# Fitting a minibinder to an iron-containing alcohol dehydrogenase

A site that mixes histidines, charged groups and hydrophobic patches poses a chemical problem: a binder must cover the nonpolar surface without stripping water from polar groups and leaving them unpartnered. Here that site belongs to an iron-containing alcohol dehydrogenase from Lactobacillales, and the design is a 66-residue helical minibinder.

Target sequence: MVKKFEFKPSLTLLDHVSDFLKVIPFVFGDLIVTNRYIIDAFDGLYENKVAQFLYLEDYFKAEPTDVALNQILLDLQDRQITRIFAIGGGSVIDVSKCLVYKTAQSFDDIQAMIKLETPAMRDLVILPTTSGTGSEVTNVSVFNREALGTKIGLVSDAFYAKRVVLIPELAKGMPYPVFIASAIDALSHAVESFLSPQATVFSRTFSKEAIQRLLIELEKVAVTHDIPDLKSLNSCLSASTMAGVAFSNAGCGPVHAMAYPIGAKFHLPHGRCIALCLVPTLKQYHQLGVDLSELSGVMKGNADLSDDLDWLYALDDLIMNVLSDKESYPLTEQECLEFSQSVMDNQERLLKHSPIPLQFEDIHTIFKTVAEHK

Starting binder sequence: MSIYEKIFEKYKGLSREEFAKRMKENYPDLLDDFSYFSFLFGNDDDDDAIDAQLELYLESFDDYKK

Computed backbone of the complex, before any changes:
């Protein structure tokens, strides 16, 4: 088995948006890909007279599509553009990755250039405004193919940004429930990538740091039940990026596989589904004889964590405390069986990253444990 | 004011349902941030993920209006 670790973008950490132009001043040939509401929050960018703007809300409303990308490429064909600044969330980042191919005139051209392993023709700089995904450090771009009604993931080394600029002000004021869902999802990325059979010493370094940072900040939030201050938000956003580096190399695992049928049934956000599945999955690993002592050691920042099951109960209590969700999520025995079969049939990409092979019965036990969760 | 406070302030006179419509129309990047994961992890049903993410903003909008 070949194990690789890739981390290609440089990272720049800035406290404030006002510092951005001091570090990376705009020059002729710069294109800012963004949404208008983001620019309205940053007066310095609005006053810029050098860079050009591309506002994605002019092309699509929900998800980036191949049809929208075709129109964007047509509108850009006569412009002199050498650097792309993606300032936004996942959809902004996905479109911007494809714009590194200066000569592409269609989505099909992008696919052809990927097949030829064409290098990037423009530099990509990403300023993420949302957290949790890690897309700023990956080589994947996702589009909806309108005529086919399906999603397609484009994978190219050309999509790695040259530079990622992390600025916590871009995420400031994130609503409490949005922040918690994102933080728990990032924690699960870090935990699952840590335990993955694809993990290396390099990816585990990022996993460990992300776990430690996220637990420290979640413990603070468990006391206050308020959005974190800017310093704490910066730590969580950095941890989210670190988790992104780890899982893009080592993968996510069964926790994410279990989350999908639960989210579909209860219409829950991804992070809440993860919250329900994380500790039940770790309990099953323990029951199957997986050595979790290294993971519990990484979690030592919490004085209640230990090498026995008490640290798992403490972790679960922490997660449920910060969510403050009193709702019950019952599953019938029939639903547990159906969800287990669905995971076995459809989630091999995630199940292969389990620290131990899971059988149908193991997955069924996890769903029963979730169903008994308060 | 943060990006999120500007959004809530702009629409604070709207009903929950009207605000939901505006969020889908004008701020899809805040709701669609999880489609990347659904592709990576083999789940192609984005409509449920978007609606679930929207609910987090709807809860916060209700609190902001108080």
């Amino acid at each position: 088995m070949v194990k690789k670790f890739e981390f290609k973008p440089s990272l720049t950490l800035l406290d404030h948006v006002s510092d951005f132009l001091k570090v990376i001043p705009f020059v002729f040939g710069d294109l800012i890909v963004t949404n208008r509401y983001i620019i309205d929050a940053f007066d310095g960018l609005y006053e810029n007279k050098v860079a050009q703007f591309l506002y994605l809300e002019d092309y699509f409303k929900a998800e980036p599509t191949d049809v929208a990308l075709n129109q964007i490429l047509l509108d850009l064909q006569d412009r002199q553009i050498t650097r792309i600044f993606a300032i936004g969330g996942g959809s902004v980042i996905d479109v911007s990755k494809c714009l590194v191919y200066k000569t592409a005139q269609s989505f099909d051209d992008i696919q052809a250039m990927i097949k030829l392993e064409t290098p990037a023709m423009r530099d990509l700089v990403i300023l993420p405004t949302t957290s949790g995904t890690g897309s700023e450090v990956t080589n994947v771009s996702v589009f909806n193919r309108e005529a086919l009604g399906t999603k397609i993931g484009l994978v190219s080394d050309a999509f790695y940004a040259k530079r990622v600029v992390l600025i916590p002000e871009l995420a400031k004021g994130m609503p409490y429930p949005v922040f918690i869902a994102s933080a728990i999802d990032a924690l699960s990325h870090a935990v699952e990538s840590f335990l993955s059979p694809q993990a290396t010493v390099f990816s585990r370094t990022f996993s460990k740091e992300a776990i430690q940072r996220l637990l420290i900040e979640l413990e603070k939030v468990a006391v206050t039940h308020d959005i974190p201050d800017l310093k704490s938000l910066n730590s969580c956003l950095s941890a989210s990026t670190m988790a992104g580096v780890a899982f893009s190399n080592a993968g996510c695992g069964p926790v994410h596989a279990m989350a999908y049928p639960i989210g579909a049934k209860f219409h829950l956000p991804h992070g809440r589904c993860i919250a329900l599945c994380l500790v039940p999955t770790l309990k099953q690993y323990h029951q199957l004889g997986v050595d979790l002592s290294e993971l519990s050691g990484v979690m030592k920042g919490n004085a209640d964590l230990s090498d026995d099951l008490d640290w798992l109960y403490a972790l679960d209590d922490l997660i449920m405390n910060v969510l403050s969700d009193k709702e019950s999520y019952p599953l019938t025995e029939q639903e547990c069986l159906e969800f287990s079969q669905s995971v076995m049939d459809n989630q091999e990409r995630l199940l292969k990253h389990s620290p131990i092979p899971l059988q149908f019965e193991d997955i069924h036990t996890i769903f029963k444990t979730v169903a008994e969760h308060k | 004011m943060s990006i999120y406070e500007k959004i809530f302030e702009k629409y604070k006179g709207l009903s929950r349902e009207e605000f939901a419509k505006r969020m889908k129309e004008n701020y899809p990047d805040l709701l669609d941030d999880f489609s990347y994961f659904s592709f990576l992890f083999g789940n192609d049903d984005d409509d449920d993920a978007i609606d679930a993410q929207l609910e987090l903003y709807l809860e916060s909008f209700d609190d902001y209006k108080k």

All the structures and outcomes that follow are computed predictions, with no experimental test behind them. Each trial modifies the best design so far, called the baseline, and is compared with it.

## Helix 3 and the loop that follows it

Trial 1 substitutes F to D at position 37, S to D at position 38 and N to D at position 43. The combination is predicted to be neutral, so the baseline stays. In helix 3, binder F37 packs against target H189 and F247, whereas D37 hydrogen-bonds to H189 and H270 close to the target's negative D185. Binder D38 forms a salt bridge with target K151 but approaches E63, and the loop substitution loosens contact with target Y260. The new bonds may merely offset repulsion and lost packing.

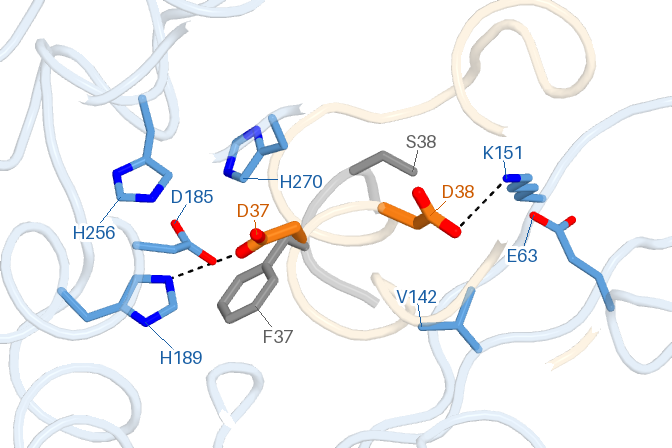
F to D at position 37 and S to D at position 38 (old side chains gray, new orange), with target residues including K151, D185 and H189 in blue. In every panel, a dashed line is a polar contact in that particular model; only those that persist from model to model count as bonds in the text.

Trial 2 pairs D to E at position 33 with A to F at position 49. Predicted affinity rises, and both enter the baseline. Binder D33 only grazes target T133, but glutamate, one methylene longer, hydrogen-bonds to target T130 and the backbone of G90. In the binder's loop, A49 has no lasting partner, while F49 lies against target Y260 and H270. Either gain could explain the result.

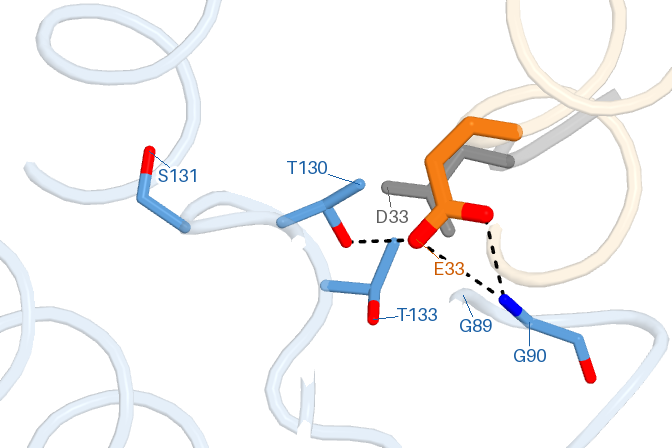
D to E at position 33, with target G90, T130 and T133.

Trial 3 makes F to Q at position 37, D to E at position 44 and A to L at position 52. It ranks worse and is dropped. Binder Q37 retains the contact that F37 now has with target T133 and adds hydrogen bonds to D185 and H189. Position 44 stays unengaged. In helix 4, binder L52 adds target H267 to alanine's contacts with L268 and P269. However, binder F49 loses target Y260, and binder K6 loses its bond to the target's D40 backbone, suggesting that local gains disturb the wider fit.

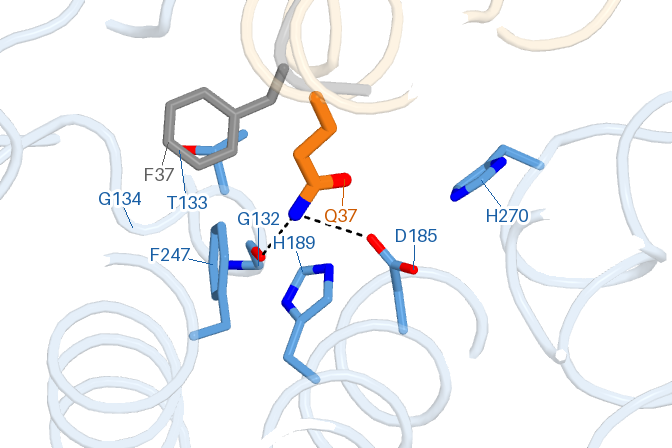
F to Q at position 37, with target T133, D185 and H189.

## Contacts along helices 1, 3 and 4

Trial 4 combines Y to E at position 4 with E to Q at position 59. The pair is predicted to be severely damaging and is discarded. In the baseline, binder Y4 in helix 1 rests on target G173, M174 and P175, and binder E59 in helix 4 pairs with target R272. The variant cannot be placed reliably, so its contacts are unknown. Putting charge on a nonpolar patch and removing a salt bridge are both plausible causes.

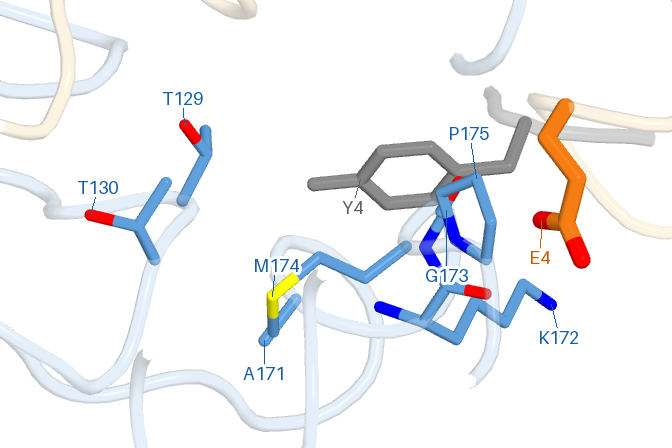
Y to E at position 4, with target G173, M174 and P175.

Trial 5 introduces Y to N at position 36, A to I at position 52 and Y to L at position 57. The predicted effect is strongly negative, and the baseline stands. Beforehand, binder Y36 brushes target V142, A52 sits against target L268 and P269, and Y57 covers target P175 and V178. No dependable complex emerges afterward. Lost aromatic surface or crowding by the branched isoleucine might be responsible.

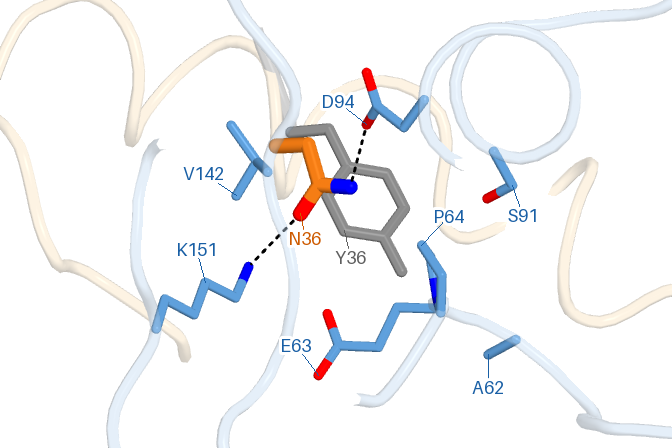
Y to N at position 36, with target S91, D94 and V142.

Trial 6, F to G at position 34 with F to M at position 37, is predicted to be tolerated, without gain, and is not kept. Glycine gives up a marginal contact with target D185, and methionine meets target H270 where phenylalanine meets T133. Neither helix 3 ring appears essential in this baseline.

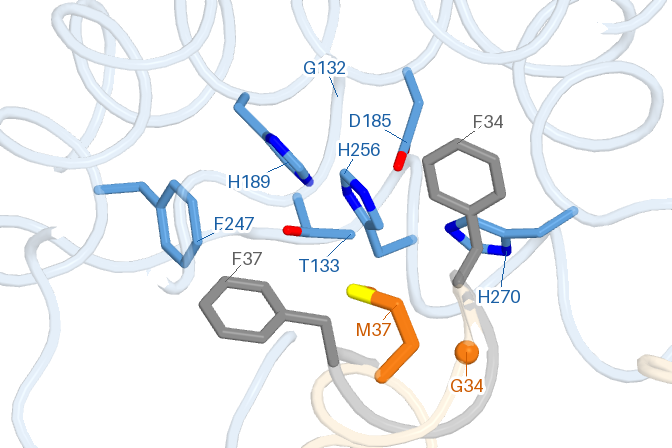
F to M at position 37 and F to G at position 34, with target T133, D185 and H270.

Trial 7 makes F to D at position 49 and A to F at position 52. Predicted affinity falls, so neither is adopted. Binder D49 loses the ring's packing with target Y260 and H270, keeping only a faint touch on Y260. Binder F52 spreads over target G263, A264, H267 and L268 but leaves P269, while helix 1 sheds contacts with target I38, D40 and A41. Bulk at position 52 may shift the binder, although the two substitutions cannot be separated.

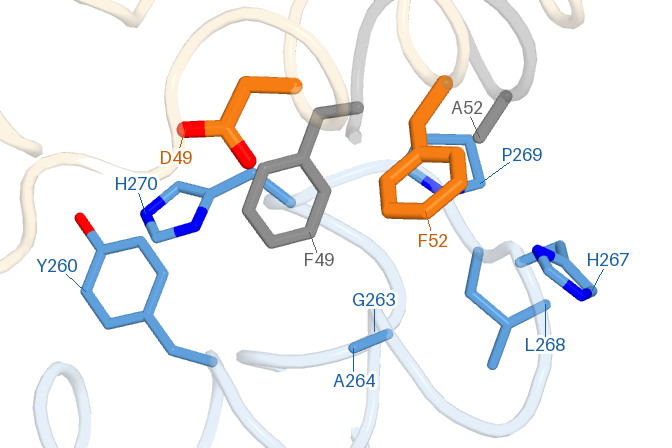
A to F at position 52 and F to D at position 49, with target Y260, H267, L268 and P269.

## The target's histidines and their neighbors

Trial 8 substitutes Y to R at position 36 and F to E at position 37. This is predicted to be beneficial and becomes the baseline. Where tyrosine skims target V142, binder R36 contacts target G90 and forms a salt bridge with D94. Binder position 37 exchanges packing against target T133 for hydrogen bonds to H189, H256 and H270, despite the like charge of D185 nearby. Glutamate's length may let it reach H256, which aspartate does not bond in trial 1, but the arginine could equally supply the gain.

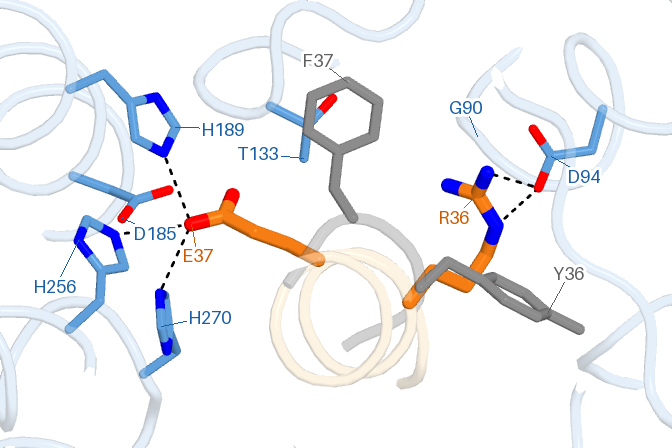
F to E at position 37 and Y to R at position 36, with target D94, H189, H256 and H270.

Trial 9 brings N to G at position 43, A to G at position 52 and Q to E at position 53. It ranks better, and all three carry forward. Binder G52 trades alanine's packing with target L268 and P269 for a backbone-to-backbone hydrogen bond with H267. Binder E53 settles onto target P269, which glutamine scarcely reaches, and bonds to the H270 backbone. Position 43 releases target Y260, while binder L40 moves from target V142 to T133, S135 and F247. Removing a side chain plausibly lets helix 4 approach more closely.

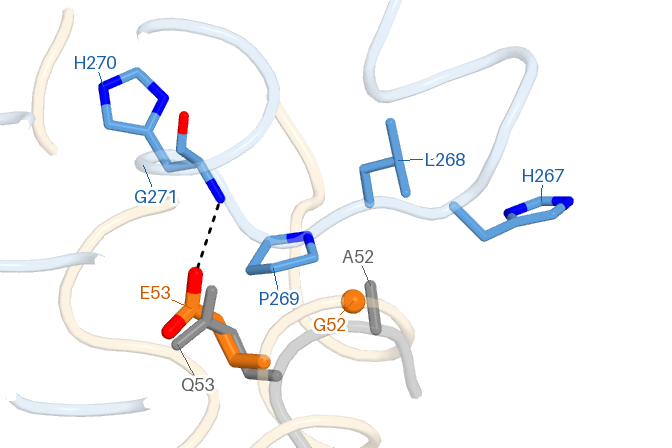
A to G at position 52 and Q to E at position 53, with target H267, P269 and H270.

## The loop and the binder's periphery

Trial 10 makes R to K at position 22, D to N at position 44 and D to A at position 48. Predicted affinity is essentially unchanged, as is the baseline. Position 22, in helix 2, stays off the target, and position 44 loses a fleeting contact with target R349. Unlike the unengaged aspartate, binder A48 touches target A264 and H267. Losses elsewhere, including binder F39 against target G153, may cancel that addition.

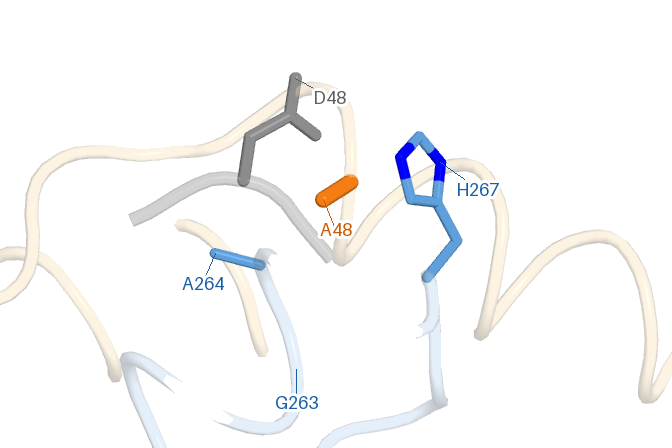
D to A at position 48, with the old binder laid onto the new pose beside target G263, A264 and H267.

Trial 11 couples R to K at position 22 with D to E at position 62. It is predicted to be neutral and is set aside. Both substitutions preserve charge, and neither position engages the target before or after, so little effect is expected.

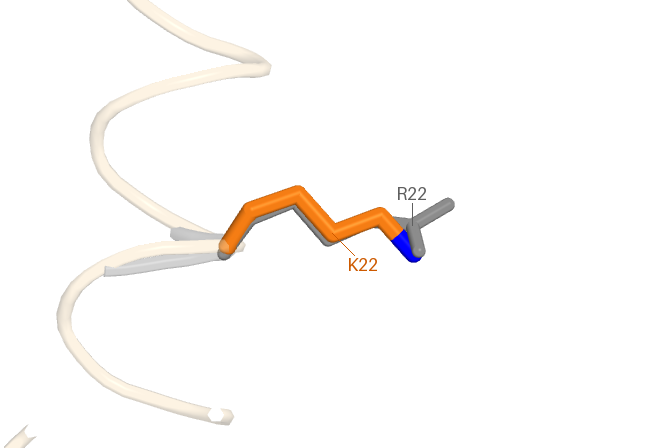
R to K at position 22, with no target residue near enough to draw.

Trial 12 applies D to N at position 44 and D to A at position 48. It ranks about level with the baseline, which is retained. Binder N44 again lacks a partner, and A48 again meets target A264 and H267, while binder L40 loses target T133 and S135. Comparison with trial 10 suggests that the lysine at position 22 makes little difference.

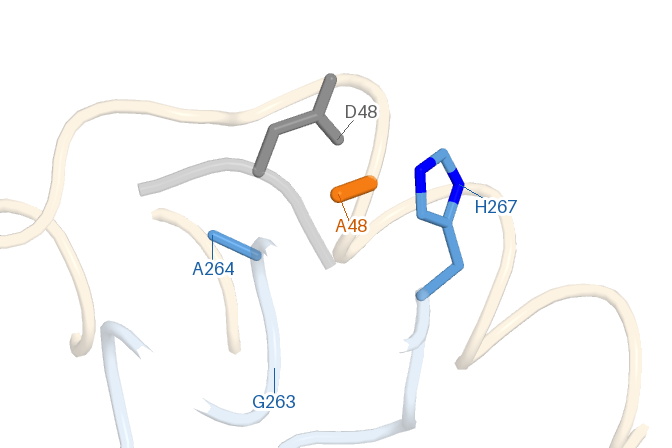
D to A at position 48 near target G263, A264 and H267, with the old binder superimposed on the new pose.

## Helix 3 and the surface around target H267

Trial 13 combines F to Y at position 34, D to A at position 48 and F to D at position 49. The set is predicted to be advantageous and becomes the baseline. Binder Y34 keeps phenylalanine's contacts with target G132, T133, S182 and H270, so the contacts reveal no role for its hydroxyl. Position 48 remains unengaged. Binder D49 replaces packing against target Y260 and H270 with a hydrogen bond to H267. The same aspartate belongs to a worse design in trial 7, so its value may depend on its neighbors, now A48 and G52 instead of D48 and F52.

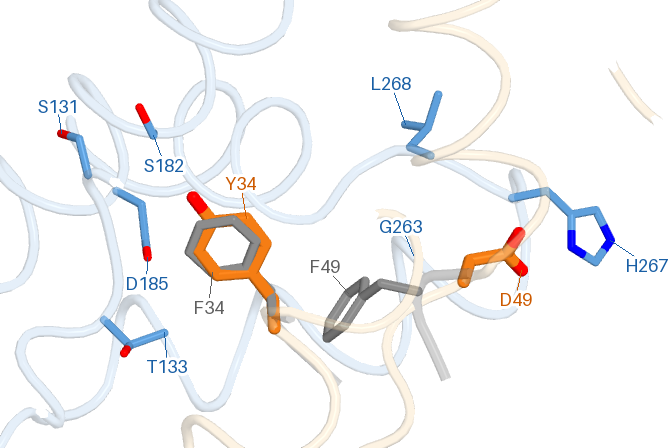
F to Y at position 34 and F to D at position 49, with target T133, S182 and H267.

Trial 14 makes R to V at position 36 and G to Q at position 52. It is predicted to be strongly deleterious and is rejected. In the baseline, binder R36 lies along target S91 and V142 and pairs with D94, while binder G52 lightly touches target H267, L268 and P269. The variant yields no trustworthy arrangement, but valine cannot form the salt bridge, and glutamine may not fit where glycine does.

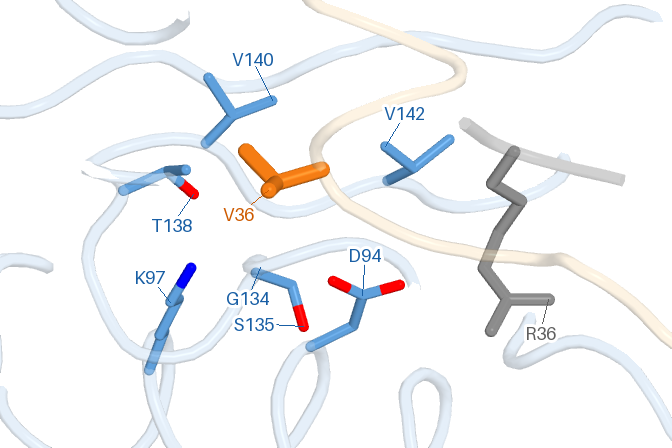
R to V at position 36, with the variant laid onto the earlier design's pose near target D94, V140 and V142.

## What the target wants from a binder

The best design comes from trial 13. It ranks far better than the start, has a confidently predicted interface, and carries the new residues E33, Y34, R36, E37, G43, A48, D49, G52 and E53.

Final binder sequence: MSIYEKIFEKYKGLSREEFAKRMKENYPDLLDEYSRESFLFGGDDDDADIDGELELYLESFDDYKK

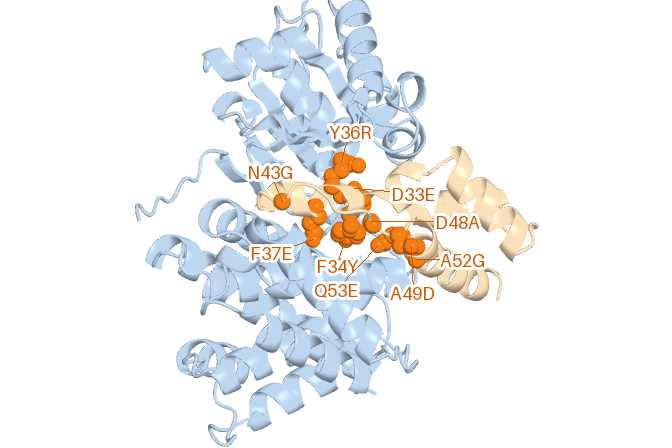
The final complex, with the target pale blue, the binder pale orange and side chains that differ from the start as orange spheres.

In helix 3, the predictions favor long charged side chains with specific partners: binder E33 for target G90 and T130, R36 for target D94, and E37 for target H189, H256 and H270. Further along, they favor hydrogen-bond acceptors at binder positions 49 and 53, facing target H267 and the H270 backbone. These substitutions arrive in groups, so their individual contributions remain inferences.

Hydrophobic packing surrounds these bonds. Binder Y4 covers target G173 through P175, while binder I3, F39, L40, F41 and L56 make further contacts that no substitution tests directly.

The predictions favor glycine or alanine at position 52, since every variant with something larger there ranks worse, though always alongside other changes. They also argue for avoiding an acid at position 4 and short side chains at position 36, and they show no reward for conservative substitutions away from the interface.